Shaping a nanobody against chorismate mutase

The surface this nanobody covers is a helical stretch of chorismate mutase from Pseudomonadota, where small alanines lie among charged and polar side chains, leucines and a tryptophan.

Target sequence: MDPEDCKTMVDVRAGVDEVDRQVVALLARRFGYMDAAARIKPDREAVRDEWRKADVLAKVDAAAEQLGVDRRLMARLYEDLIETSIAHEFEEFDRRRS

Starting nanobody (VHH) sequence: EVQLVESGGGVVQPGGSLRLSCAASGFSISDYAMYWYRQAAGIERELIASISKSGDTRYVKSVKGRFTISRDNSENTMYLQMNSLRAEDTGLYYCATDPIDLSTLKQIYHWGQGTLVTVSS

Predicted structure:
């Protein structure tokens, strides 16, 4: 059911719950790529790539603008996601080489 | 057909300036964010500057203060003004856009063919 078709809070909550399942699934896949990066990168210094972080933030901002999502909110959420992803990648990098 | 064509590359001395152009056809640049990437020999393309649909600009640290991205929506053209050029600025410069198809929510990547900038000492 699309958001504009909701008639009750039951409809709204069902819609949000479905979206949240999809979001978690996509994040799980995204962290899978962090695991791959940890396997492939040649050294620990390569894990934090500020060029790539800037690239991701620019693309997310452009997507938010195009989709009509609050750009400041998305930047804040993605800053946290990127930093959490980097921290996870460091842990995975170290684990694989221990 | 969507096309992006870069121009304005060339050979310049360190400390010099160049202005790159990115002429777009097949779509209106006013609707999308636009990007400049740089590719030096043996490395991947790296984002150096972006301009949002509303005109907000972003730069990576290595070019901030030296490069200026701009757009002229009436000419459907984006520019990169490069000042105080250094040897490490040598590379192929690409313009790009990355719109989302609102009907499918998939991103569509469009790239130009690149224009070569050589900063010779």
């Amino acid at each position: 059911m699309d958001p504009e078709d909701c008639k009750t809070m039951v409809d709204v909550r069902a819609g949000v719950d479905e979206v949240d399942r999809q979001v978690v699934a996509l994040l799980a896949r995204r962290f899978g790529y962090m695991d791959a990066a940890a396997r492939i990168k040649p050294d620990r210094e390569a894990v934090r790539d500020e060029w790539r972080k800037a690239d991701v933030l620019a693309k997310v901002d452009a997507a938010a603008e195009q989709l009509g999502v609050d750009r400041r909110l998305m930047a804040r959420l993605y800053e946290d996601l990127i930093e959490t992803s980097i921290a996870h990648e460091f842990e995975e990098f170290d684990r694989r080489r221990s | 057909e969507v096309q992006l064509v870069e121009s304005g590359g060339g050979v310049v001395q360190p400390g010099g300036s160049l202005r790159l152009s990115c002429a777009a056809s097949g779509f209106s640049i006013s609707d999308y964010a636009m990007y400049w990437y740089r590719q030096a020999a043996g490395i991947e393309r790296e984002l150096i500057a972006s301009i949002s649909k509303s005109g907000d600009t972003r730069y990576v640290k290595s070019v901030k203060g030296r490069f200026t991205i701009s757009r002229d929506n009436s000419e459907n053209t984006m520019y990169l003004q490069m000042n105080s050029l250094r040897a490490e600025d040598t590379g192929l410069y690409y313009c790009a856009t990355d719109p989302i198809d609102l009907s499918t929510l998939k991103q569509i990547y469009h790239w130009g063919q690149g224009t070569l900038v050589t900063v010779s000492s």

All structures and binding outcomes here come from computation, and none has been checked by experiment. Residues are numbered sequentially along each chain, not by an antibody scheme. Each step makes one or more replacements in the reference, the best nanobody so far, and is compared with it.

In the starting model, the binder's framework meets target W51 and D55. Among the binder's loops, CDR1 lies against target A58, A62 and Q66, CDR2 faces target D61, E65 and R71, and CDR3 reaches target A63, Q66 and L67.

Problem: What happens when S54H puts a histidine into CDR2?

Solution: The variant is predicted to bind worse. Binder S54 hydrogen-bonds to target E65 and R71 through its hydroxyl, and to that same glutamate through its backbone. With histidine, the nanobody cannot be placed reliably, perhaps because the ring does not fit where the hydroxyl sits.

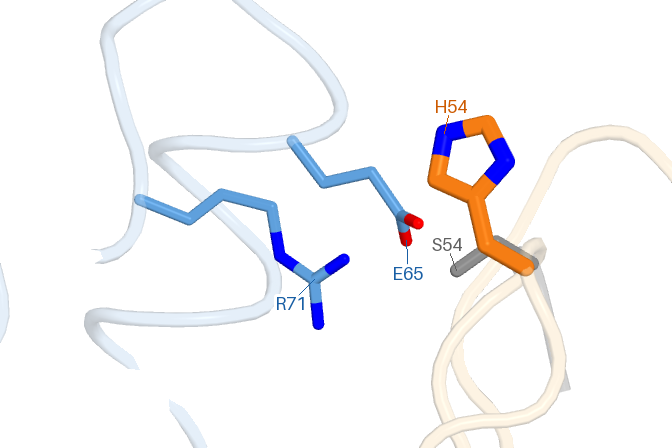
S54H beside target E65 and R71, with the old side chain gray, the new one orange and target residues blue. Here and below, any dashes link polar atoms that lie close in one sampled model; the discussion ignores those that don't recur across predictions.

Problem: How does R58E, a charge reversal in CDR2, fare?

Solution: The calculation disfavors it. Binder R58 rests against target D61 and forms a salt bridge with it, whereas the variant has no dependable binding geometry. Glutamate would turn an attractive pair into neighboring negative charges, a likely cause.

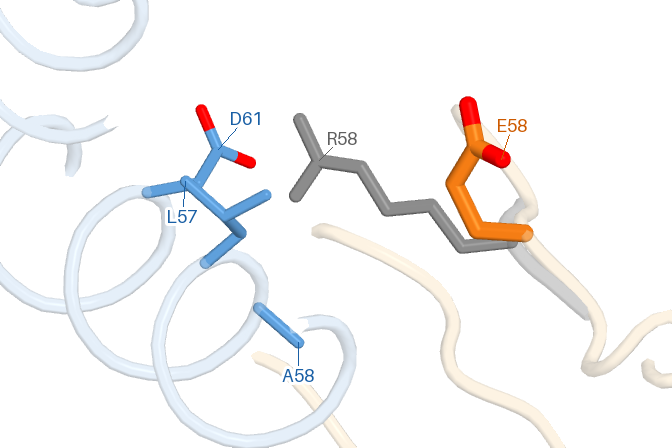
R58E overlaid on the earlier design's pose, with target L57, A58 and D61.

Problem: What comes of Y32F+D56S, in CDR1 and CDR2?

Solution: The pair is predicted to destabilize the complex. In the reference, binder Y32 leans on target Q66 and binder D56 makes a salt bridge with target R71. The variant's position is too uncertain to assign contacts. Losing the charge seems costlier than losing a hydroxyl from a retained ring, but this step cannot separate the two.

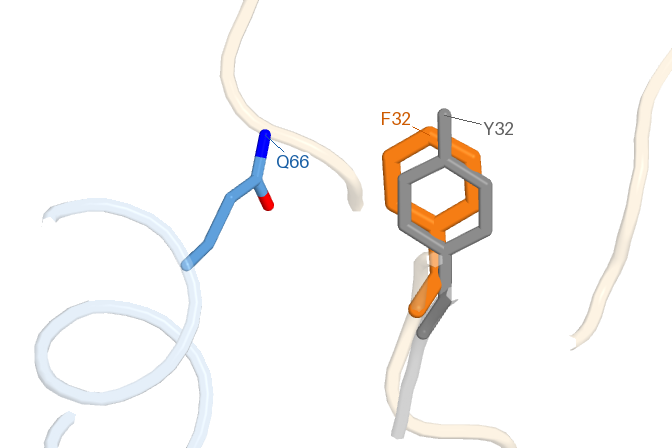
Y32F with target Q66.

Problem: How does CDR2 respond to S50F+S54E?

Solution: Predicted binding is worse. Binder S50 only grazes target A58, while binder S54 links target E65 and R71. With both enlarged, no trustworthy arrangement emerges. The new glutamate may be repelled by target E65, though the phenylalanine could also contribute.

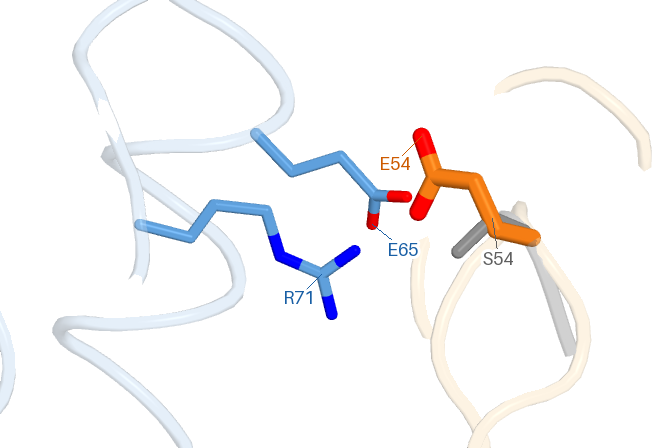
S54E overlaid on the earlier design's pose, with target E65 and R71.

Problem: What about the shorter acid on its own, S54D?

Solution: This is disfavored too. The serine's hydrogen bonds to target E65 and R71 give way to an uncertain placement of the whole nanobody. Aspartate could pair with the arginine, but its charged side chain cannot donate a hydrogen bond to the glutamate, which suggests that a neutral hydroxyl suits this mixed pair better.

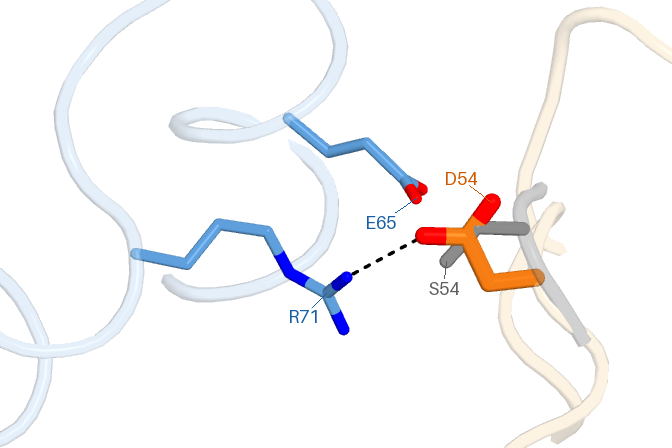
S54D with target E65 and R71.

Problem: What does Y35A do in CDR1?

Solution: It is predicted to destabilize the complex. The ring of binder Y35 covers target A58, and the alanine variant yields no reliable model of the bound state. A target side chain as short as alanine probably needs a large partner to reach it. The starting design is still the reference.

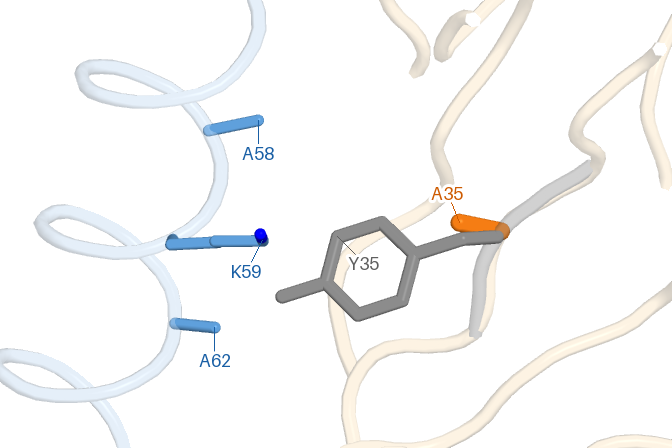
Y35A overlaid on the earlier design's pose, with target A58, K59 and A62.

Problem: What follows from Q107W in CDR3?

Solution: The variant is predicted to bind better. Binder Q107 has no lasting contact with the target, whereas the tryptophan settles against target A63. Its broad ring plausibly buries surface that glutamine leaves open. Q107W is carried forward in the new reference.

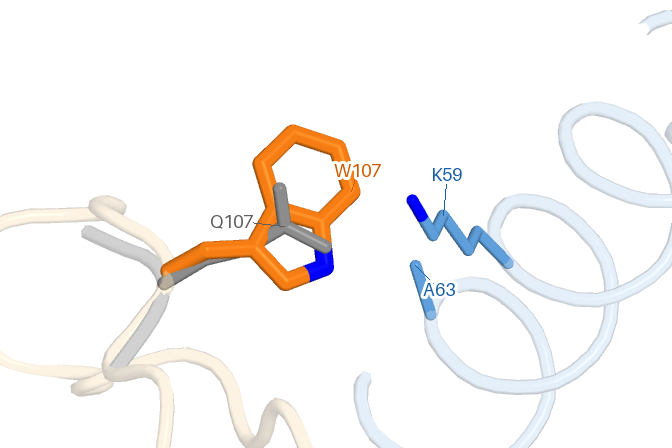
Q107W with target K59 and A63.

Problem: How does K53R+L102E, spanning CDR2 and CDR3, compare?

Solution: The calculation favors it, and both replacements enter the reference. Binder R53 keeps the lysine's packing and backbone hydrogen bond with target E65, and adds a hydrogen bond to that residue's backbone. Binder L102 only brushes target Q66 and L67, while the glutamate sits against the latter.

Elsewhere, binder Y37 gains packing with target D55, binder I48 meets target W51, and binder S52 recovers a hydrogen bond to target R71 seen in the starting model. Neither replacement can take the credit alone.

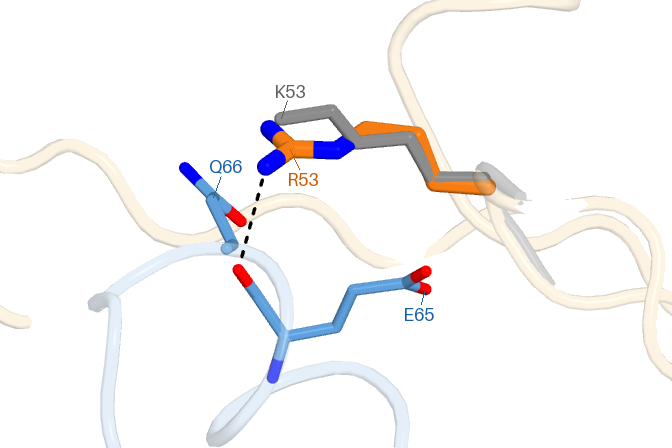
K53R with target E65 and Q66.

Problem: What is the effect of S54Y, which carries the hydroxyl on an aromatic ring?

Solution: Binding is predicted to be far worse. The tyrosine lies against target E65, but the serine's hydrogen bonds to target E65 and R71 disappear, as does the bond from binder S52 to that arginine. Together with histidine and the acids, this points to a need for a side chain that is both small and able to hydrogen-bond with either charge.

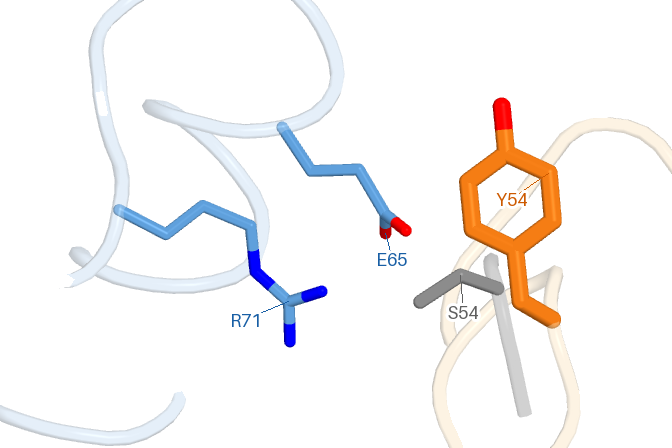
S54Y with target E65 and R71.

Problem: What is the effect of the same exchange elsewhere in CDR2, S50Y?

Solution: It is predicted to stabilize the complex and joins the reference. Where serine hardly reaches target A58, tyrosine spreads over target A58, D61 and A62, hydrogen-bonding to the aspartate and to the backbone of target A62. Binder Y35 also gains contact with target K59.

The ring appears to fill unused space while its hydroxyl finds partners. This hints that bulk at position 50 is not the trouble in S50F+S54E, although phenylalanine is not tried alone.

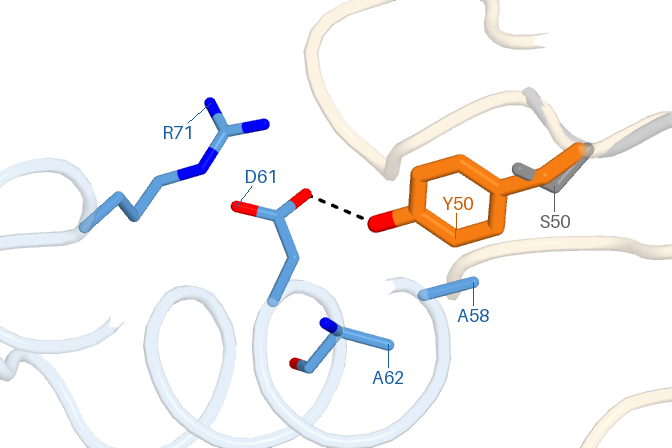
S50Y with target A58, D61, A62 and R71.

Problem: What if R53K restores the original lysine in CDR2?

Solution: Predicted binding is about the same, and the reference keeps arginine. Lysine gives up the hydrogen bond to the backbone of target E65, yet still lies against that residue and bonds to it through its own backbone. The extra bond thus seems to matter little here. L102E may explain more of the earlier gain, but S50Y has since changed the setting.

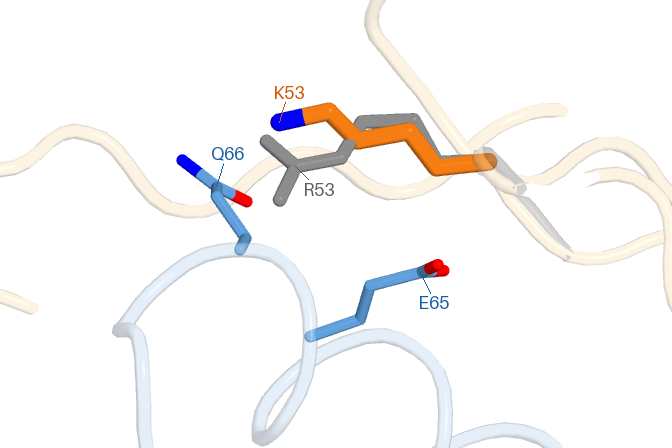
R53K with target E65 and Q66.

Problem: Where does Y32P+S52N, in CDR1 and CDR2, lead?

Solution: The combination is disfavored by the calculation. Proline loses the tyrosine's contact with target Q66, and asparagine trades the serine's hydrogen bond to target R71 for packing against target E65. Binder Y50 loses its packing and hydrogen bond with target A62, binder Y35 leaves target K59, and binder R58 comes near the like charge of target R71. Either replacement could cause this wider disturbance.

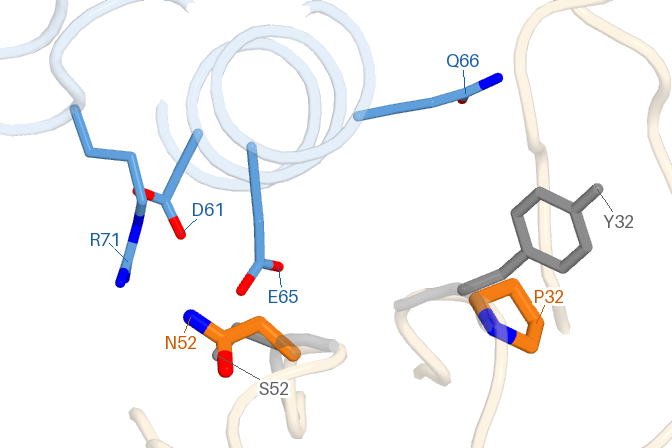
Y32P+S52N with target D61, E65, Q66 and R71.

Problem: How does D98L, exchanging an acid for a hydrophobic residue in CDR3, turn out?

Solution: The calculation has no clear preference, so the reference stands. Binder D98 skims target K59 and A62, and leucine skims only the lysine. Binder Y35 loses contact with target K59, and binder V60 with target W51, without an evident net cost. Position 98 seems peripheral.

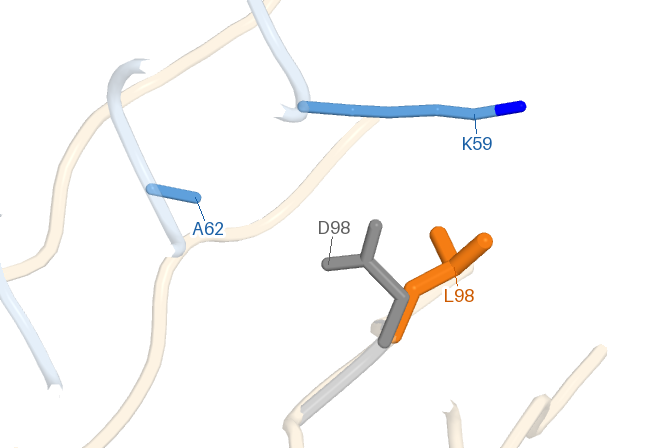
D98L with target K59 and A62.

Problem: What does R53Y bring to CDR2?

Solution: The variant is predicted to bind worse. Tyrosine retains the packing and its own backbone hydrogen bond with target E65, but lacks the arginine's bond to the target backbone. Lysine lacks that too without penalty, so the cause probably lies elsewhere. Binder R58 now approaches the positive charge of target R71, and binder Y35 parts from target K59. These shifts, or the loss of a positive charge beside target E65, may be responsible.

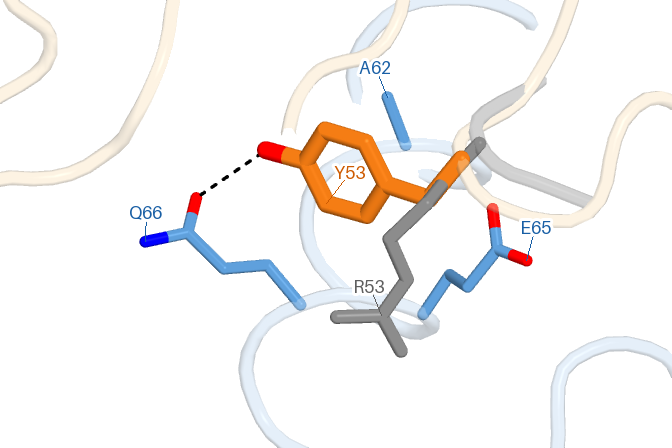
R53Y with target A62, E65 and Q66.

Problem: How does CDR3 take I100S?

Solution: The calculation strongly disfavors it. Binder I100 nestles against target A63 and L67 while its backbone hydrogen-bonds to target Q66. With serine, no convincing bound arrangement is found. Serine could in principle make the same backbone bond, so the missing hydrophobic bulk is the likelier explanation.

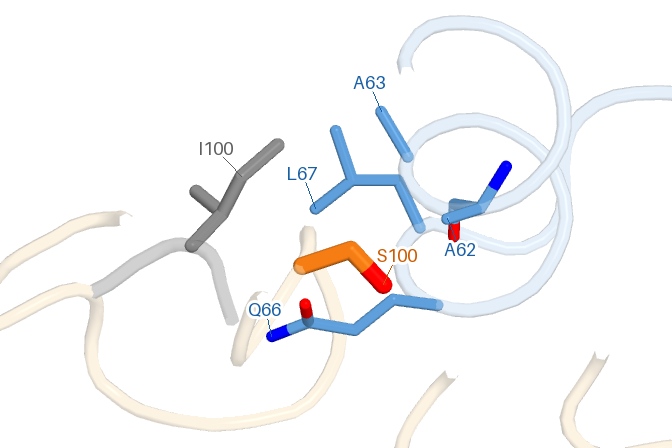
I100S overlaid on the earlier design's pose, with target A62, A63, Q66 and L67.

Problem: What results from R53N+E102F, in CDR2 and CDR3?

Solution: The pair is predicted to destabilize the complex greatly. Asparagine keeps the contacts with target E65, except the bond to that residue's backbone. Phenylalanine preserves the glutamate's contact with target L67 and extends to target Q66, which binder I100 now also presses against. Binder Y50 loses its packing with target A62. These modest changes do not explain so large a drop, and the blame cannot be assigned to either replacement.

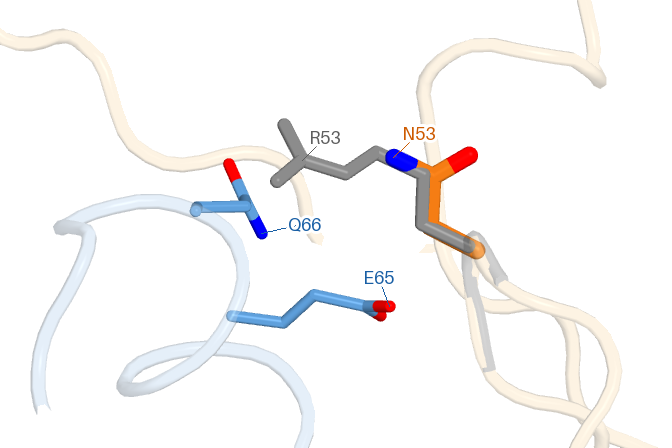
R53N with target E65 and Q66.

The best design overall carries S50Y+K53R+L102E+Q107W. It is predicted to bind far better than the starting nanobody, with moderate confidence in the modelled interface.

Final sequence: EVQLVESGGGVVQPGGSLRLSCAASGFSISDYAMYWYRQAAGIERELIAYISRSGDTRYVKSVKGRFTISRDNSENTMYLQMNSLRAEDTGLYYCATDPIDESTLKWIYHWGQGTLVTVSS

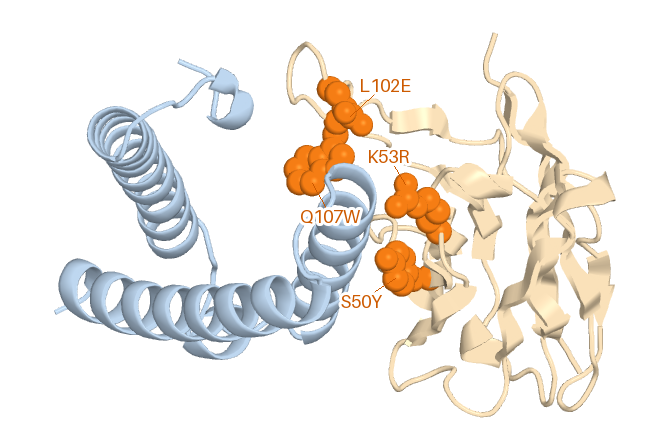
The whole final complex, with the target pale blue, the binder pale orange and side chains that differ from the start as orange spheres.

What does this target want from a binder? Over its alanine-rich surface, the predictions favor large side chains: binder Y35 on target A58 and K59, binder Y50 across target A58, D61 and A62, and hydrophobic binder I100 on target A63 and L67. Binder W107 is favored too, though its partner shifts from target A63 to target K59 in the final model. Binder E102 and Y32 adjoin target L67 and Q66 respectively, but their separate worth is untested, as is that of the framework contacts with target W51 and D55.

At the charged patch, the predictions favor matched partners: binder R58 for target D61, arginine or lysine at binder position 53 beside target E65, and a small serine at binder position 54 between target E65 and R71. Binder S52 and D56 also seem worth keeping for target R71, on the evidence of paired replacements only. The calculations argue against bulk or negative charge at binder position 54, an acid at 58, a tyrosine at 53, and small side chains at 35 or 100.